# Minibinder swaps against a clostridial RNA 2',3'-cyclic phosphodiesterase

The target was RNA 2',3'-cyclic phosphodiesterase from Clostridia.

Target sequence: MRLFVAVLLSEPMRQALLDTMAQMRAQGARGNFTRKENLHVTLAFLGETDAQGCVRAKRALDACAASCAPIPLQLGQAGRFGALWWAGLQNSAPLQALAQSAQNALRAEGFVLENRSFVPHITLARQVSAPTPLRLAVPSASCTAGRVSLMRSDRVNGVLRYTEIYAPSLSKAL

Starting minibinder: GYIIRLRYKGKSAIVRLSKKGVSISGDAKAFKKLLEDAIDENLDDLNPDLLLNILLDEKEYFADEDPDFSMTVTEV

This is the structural model for those sequences.
Amino acid sequence: MRLFVAVLLSEPMRQALLDTMAQMRAQGARGNFTRKENLHVTLAFLGETDAQGCVRAKRALDACAASCAPIPLQLGQAGRFGALWWAGLQNSAPLQALAQSAQNALRAEGFVLENRSFVPHITLARQVSAPTPLRLAVPSASCTAGRVSLMRSDRVNGVLRYTEIYAPSLSKAL
Amino acid sequence: GYIIRLRYKGKSAIVRLSKKGVSISGDAKAFKKLLEDAIDENLDDLNPDLLLNILLDEKEYFADEDPDFSMTVTEV
């Protein structure tokens, strides 16, 4: 099974991103827009993982969740990378610390992860074309993330589906 | 910055991510779908860490379609 670790978004944040996609469409953009239910921030990729790896991943998330308190999320502005459009997160130091904790716990369970600075983003659309340069204003939205999620990636009849298979609560005692 | 080595069905390419831009050498056309024409000089944000994080998401997005695909990353 293909697994990754993520933070999921509140309904108001998802709606703000859908409004951003509506701005893109109103400006004539075409492409593969991310489905509402697939919006997320990836913390780590595990790739193809067997049943024993899944047990290790769940154990890592338990350790991460026990060591972290709930964190603020705040939407930033949109940008692009070629034909891919993304939304950023601002004031993201707490999210970066959570990602580091998750990655450390996964490495302690034997996962090999790329060594890189974590910079959070949310993919909005792929293979985007538009008649003129897009001008986007991401609506303000914030929430408190209270869990870290183990996600399974599947394609069902060509449709990408992400399933939350395990999600311990961020429960650090203060 | 980063050096990203791509392999697919005997073809290979090297992608370089830096604050000065994105470049690709080798069999660029073989990897065009993955890169989404990302080798465009007019990128809105040339933060190489962000671009690497995006490319790692794209690796996962495409891994289900093509098991012969591989990506390795070296920080430089």

All structures and binding outcomes here were computational predictions, and none was measured.

## Step 1: D37G

The binder's loop residue D37 only grazed target G82. With D37G, the predicted hold on the target was tighter, and this became the running best.

Glycine lay lightly against target F81, G82 and A83, while binder N42 and D44 gained backbone hydrogen bonds to target G82 and R80. A more flexible loop may have settled more easily against this edge of the target.

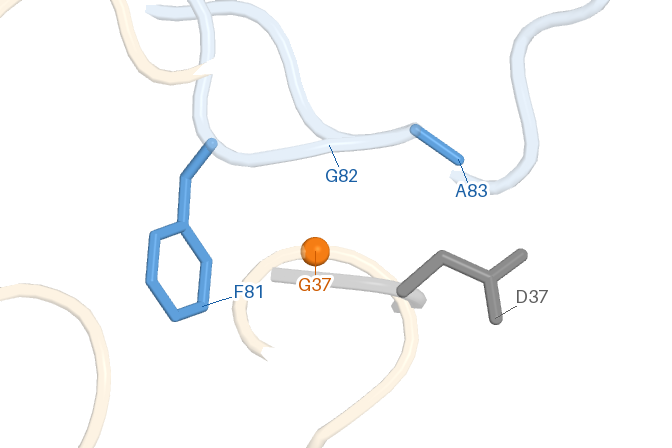
D37G beside target F81, G82 and A83, with the old binder laid onto the new pose, the old side chain gray, the new residue orange and target residues blue. Only one of the repeated predictions is pictured each time, with dashes for its possible hydrogen bonds; the text follows the consensus of the predictions, so the two can differ.

## Step 2: D57K

In the binder's second helix, D57 rested against target F45 and H121 and hydrogen-bonded to the histidine. D57K seemed to hurt predicted binding and was dropped.

Lysine kept a hydrogen bond to H121 but left F45 for target F81, L84 and W86, and the binder shifted. A long, positive side chain probably fitted poorly where a short acid had sat.

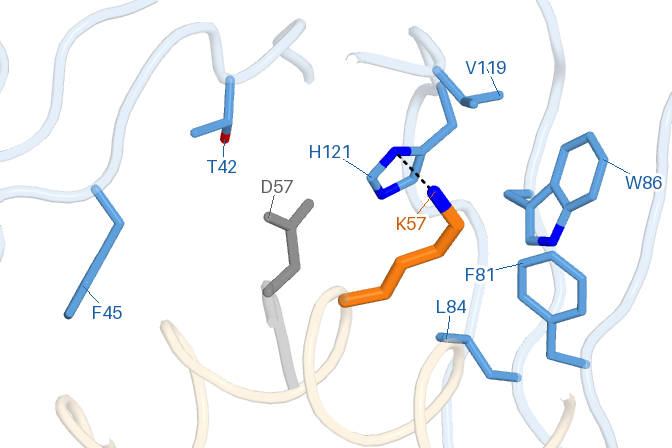
D57K with target F45, F81, L84, W86 and H121.

## Step 3: D40F

Binder D40, in the loop, brushed target G82. Binding was modelled for D40F, which weakened it, so the aspartate stayed.

Phenylalanine found no lasting partner, and the backbone hydrogen bonds from binder N42 and D44 disappeared. The ring may have disturbed the loop without burying any surface in return.

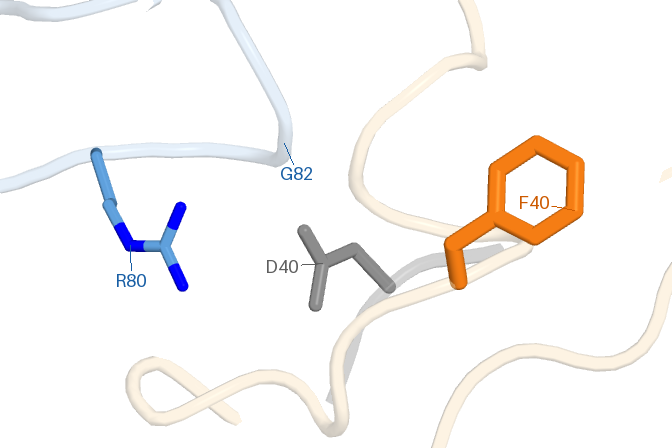
D40F near target R80 and G82.

## Step 4: D45T

The binder's loop residue D45 leaned on target W86. Following D45T, the binder was predicted to bind about as strongly as before, and the running best was unchanged.

Threonine made only slight contact with W86, suggesting that neither the charge nor the closer contact had contributed much.

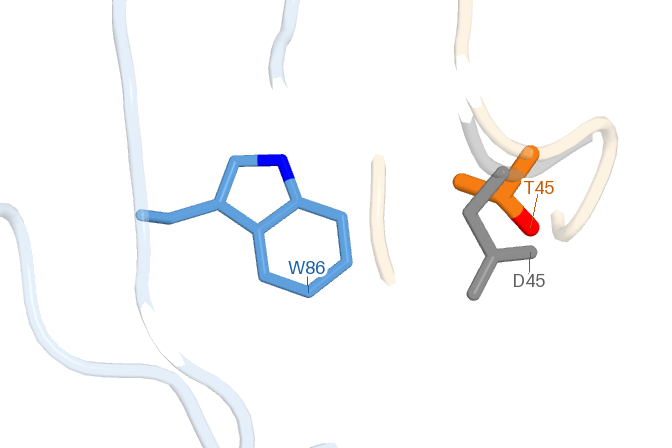
D45T beside target W86.

## Step 5: N53L

Binder N53, in the second helix, lay against target R116 and hydrogen-bonded to it and to the backbone of target S117. The predicted call on N53L was greatly reduced binding, and it was discarded.

The binder could no longer be placed reliably. Leucine is close to asparagine in size but its side chain cannot hydrogen-bond, so this target loop probably needed a polar partner.

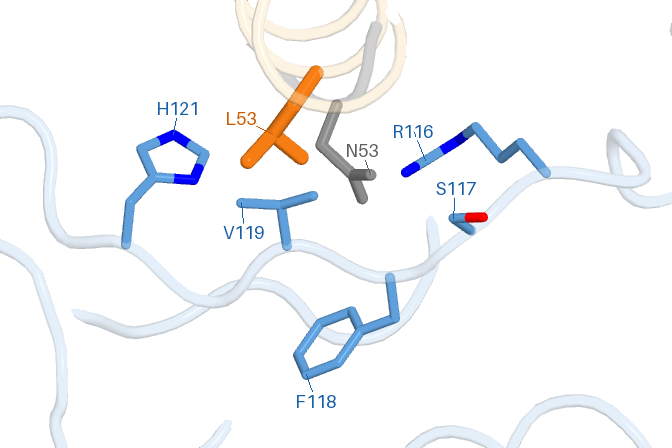
N53L with the target stretch from R116 to V119, and H121.

## Step 6: Y61I

Y61, also in the binder's second helix, contacted target R126 and L160, and its backbone hydrogen-bonded to target R155. As far as predicted binding went, Y61I was beneficial, and it joined D37G in the running best.

Isoleucine kept all these contacts, so the aromatic ring appeared dispensable. Binder E41 gained a salt bridge to target R80, while the backbone bonds from binder N42 and D44 were lost. A compact hydrophobic group may have suited L160, though the contacts did not clearly explain the gain.

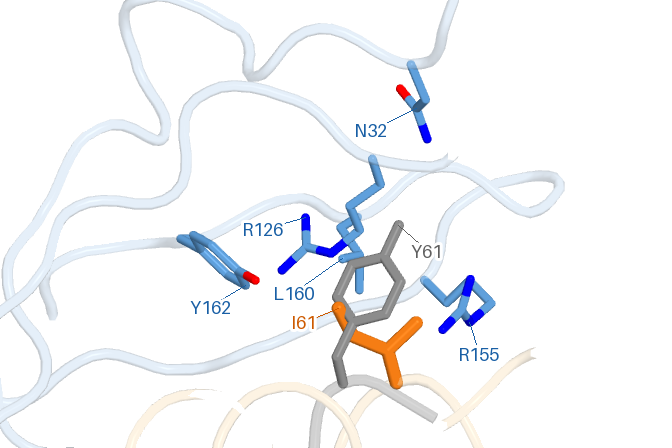
Y61I with target R126, R155, L160 and Y162.

## Step 7: E36A

The binder's loop residue E36 touched target A83, L84 and R126, shared a backbone hydrogen bond with A83 and hydrogen-bonded to the backbone of target Q127. E36A tightened the modelled hold and was carried forward with D37G+Y61I.

Alanine kept the bond to A83 and settled against target F81, as did binder L46. Binder Y2 gained contact with target R116 and a hydrogen bond to the S117 backbone. Shortening the side chain plausibly let the loop close around F81.

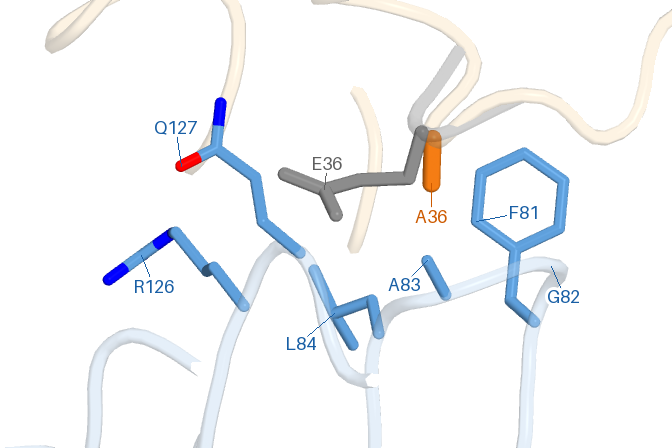
E36A with target F81, A83, L84, R126 and Q127.

## Step 8: A38V

In the same binder loop, A38 sat against target F81. A38V appeared to harm computed binding and was not kept.

Valine only skimmed target F81 and G82. Binder A36 lost its contact with F81, and Y2 came away from target R116 and S117. The branched side chain was probably too bulky for this close approach.

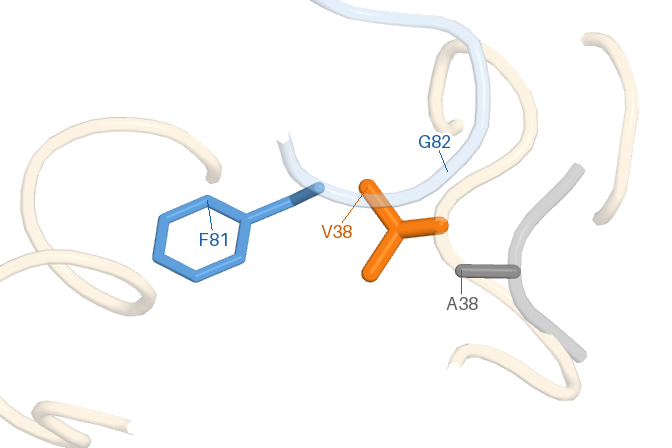
A38V beside target F81 and G82.

## Step 9: F62Y

F62, in the binder's second helix, had no consistent contact with the target. When F62Y was evaluated, predicted binding fell, so phenylalanine remained.

Tyrosine just reached target Q127. Binder A36 traded target F81 for R126 and Q127, and the Y2 contacts were lost. The added hydroxyl may have nudged the loop into a less favorable position.

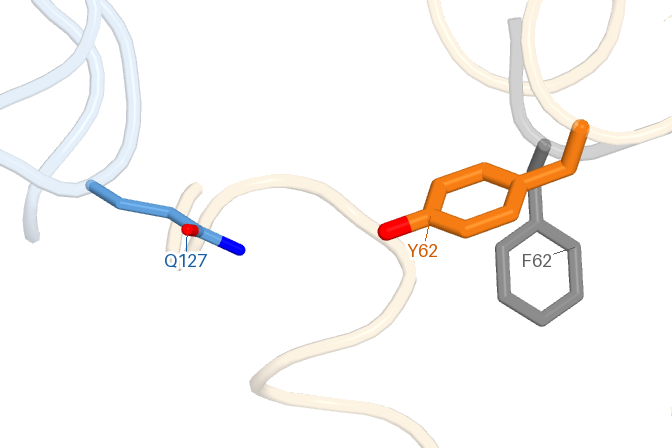
F62Y near target Q127.

## Step 10: L56V

Binder L56, in the second helix, nestled against target F45, E114 and R116. After L56V, the binder was expected to bind about as well as before, and the running best kept leucine.

Valine retained E114 and R116 but fell short of F45, so a smaller hydrophobic residue seemed adequate. Binder Y2 and L46 also lost their contacts, which showed that such losses did not always carry a predicted cost.

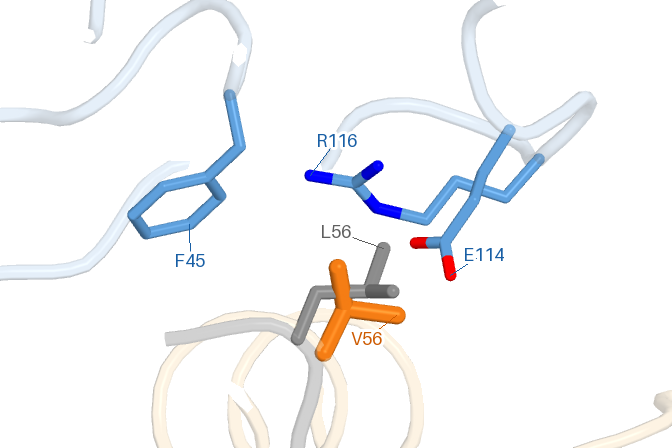
L56V with target F45, E114 and R116.

## Step 11: L46F

The binder's loop residue L46 lay against target F81. The computed verdict on L46F was reduced binding, and the swap was set aside.

Phenylalanine made no stable contact with the target, and binder Y2 and V73 lost theirs. The rigid ring probably could not fit where leucine had, among the binder side chains already surrounding F81.

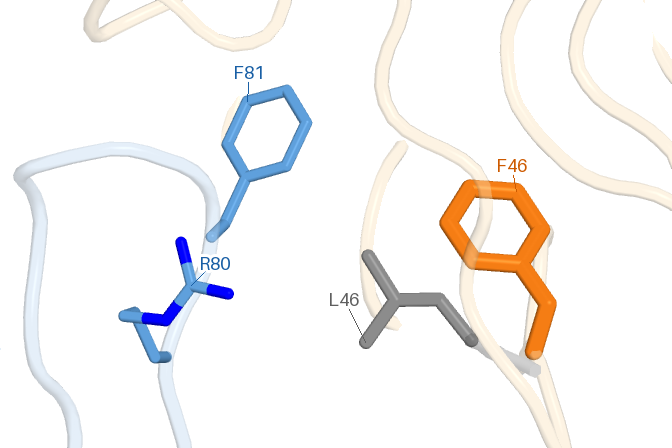
L46F near target R80 and F81.

## Step 12: K33Y

K33, in the binder's first helix, made only glancing contact with target Q127. For predicted binding, K33Y was detrimental, and lysine was retained.

Tyrosine touched Q127 just as lightly, while binder Y2 and L46 lost their contacts. The same losses had been tolerated with L56V, so they did not by themselves explain the decline.

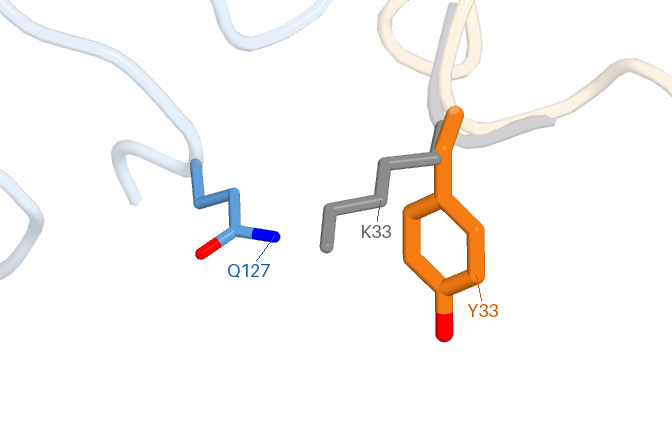
K33Y beside target Q127.

## Step 13: K33F

This step returned to binder K33 and its faint contact with target Q127. With K33F, the predicted hold was looser, leaving the running best as it was.

Phenylalanine did not engage the target, and the other contacts were unchanged. Both aromatic swaps removed a flexible, charged side chain and gained no packing, so this peripheral position may simply have suited lysine better.

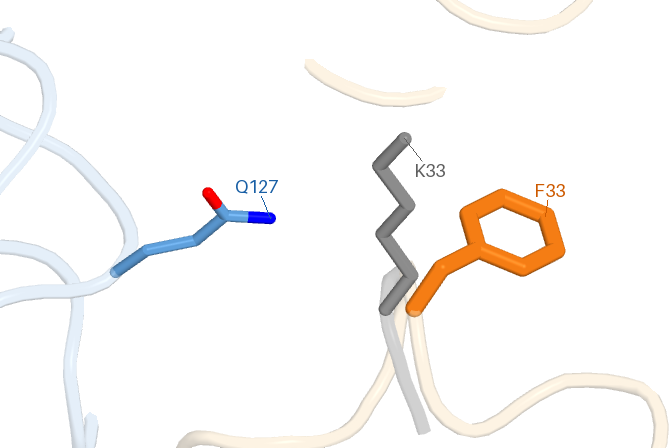
K33F near target Q127.

## Step 14: E60L

Binder E60, in the second helix, formed a salt bridge with target R2 and rested on target F45. E60L seemed to hurt modelled binding badly and was rejected.

Leucine scarcely reached R2 and lost F45, while binder A36 came away from target F81 and A83. The likeliest cause was the missing carboxylate, since leucine could not pair with the arginine's positive charge.

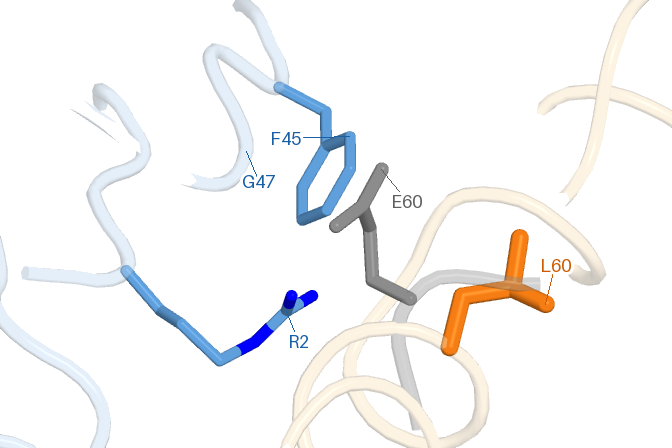
E60L with target R2, F45 and G47.

## Step 15: D57Y

Binder D57 still lay against target F45 and hydrogen-bonded to target H121. Binding was computed for D57Y, which damaged it severely, so the aspartate stayed.

No dependable binding arrangement emerged. Like lysine, tyrosine is larger than aspartate and lacks its negative charge. Together the swaps suggested a need for a small acid, though they did not separate size from charge.

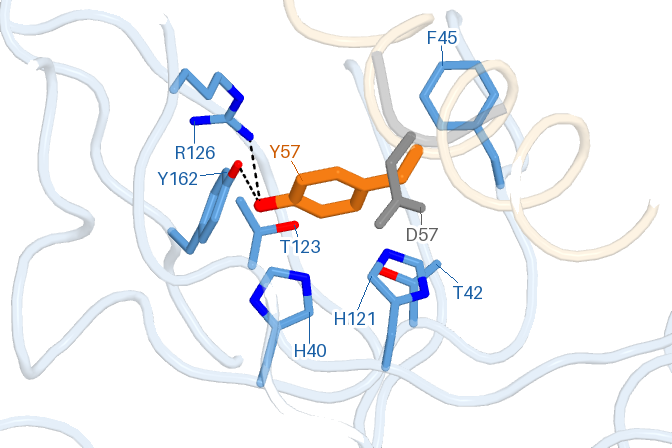
D57Y with target H40, T42, F45, H121 and T123.

## Step 16: L55E

L55, in the binder's second helix, was in contact with target F81. Following L55E, the binder was predicted to bind far more weakly, and the swap was dropped.

Its position on the target became uncertain. Glutamate would have put a charge into the hydrophobic cluster around F81, where shedding water is costly, and might also have unsettled the binder's own core.

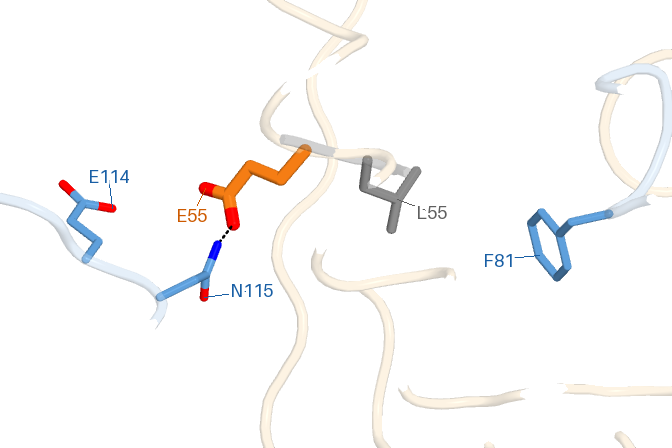
L55E with target F81, E114 and N115.

## Step 17: Y2M

Y2, in the binder's first strand, lay along target R116 and hydrogen-bonded to the backbone of target S117. The prediction for Y2M was sharply reduced binding, so tyrosine was kept.

Methionine merely brushed target N115, and binder L43 and L55 lost contact with target F81. It offered neither a ring to lie against arginine nor a hydroxyl. Since L56V had shed the Y2 contacts without predicted harm, the tyrosine may also have supported the binder's own structure.

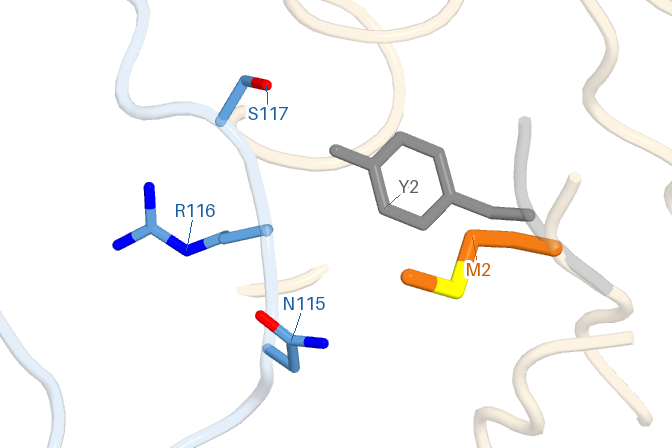
Y2M with target N115, R116 and S117.

## The final design

The best design overall was D37G+Y61I+E36A. It was predicted to bind far better than the start, with a confidently modelled interface.

Final sequence: GYIIRLRYKGKSAIVRLSKKGVSISGDAKAFKKLLAGAIDENLDDLNPDLLLNILLDEKEIFADEDPDFSMTVTEV

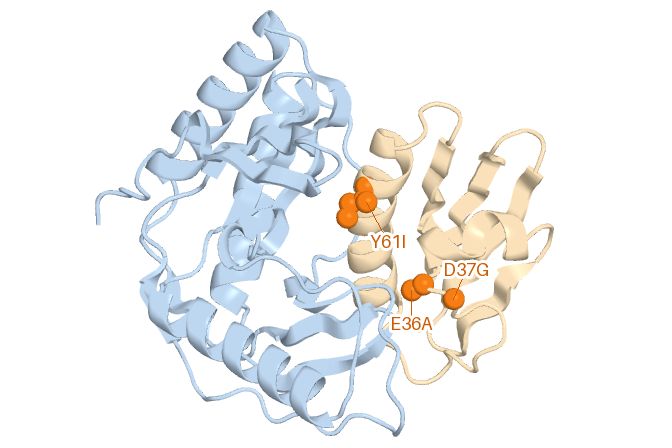
The final complex, with the target pale blue, the binder pale orange and the side chains that differ from the start as orange spheres.

## What this target wants from a binder

The predictions favored an interface carried by the binder's second helix and the loop before it. Target F81 was surrounded by binder A36, A38, L43, L46, L51, I54 and L55, while binder L50 and I54 covered target W86 and H121. Small residues suited binder positions 36 to 38, leucine suited 46 and 55, and aliphatic side chains served at 56 and 61.

Polar contacts called for matching partners: binder N53 for target R116 and the S117 backbone, D57 for target H121, and E60 for target R2. Tyrosine was favored at binder position 2. Binder E41, E58, D64 and E65 also paired with target arginines, although those positions went untested.

The predictions argued most strongly against losing Y2, N53, D57 or E60 from the binder, or placing a charge at its position 55. They also disfavored extra bulk beside target F81 and new aromatic rings at the binder's peripheral positions 33 and 40.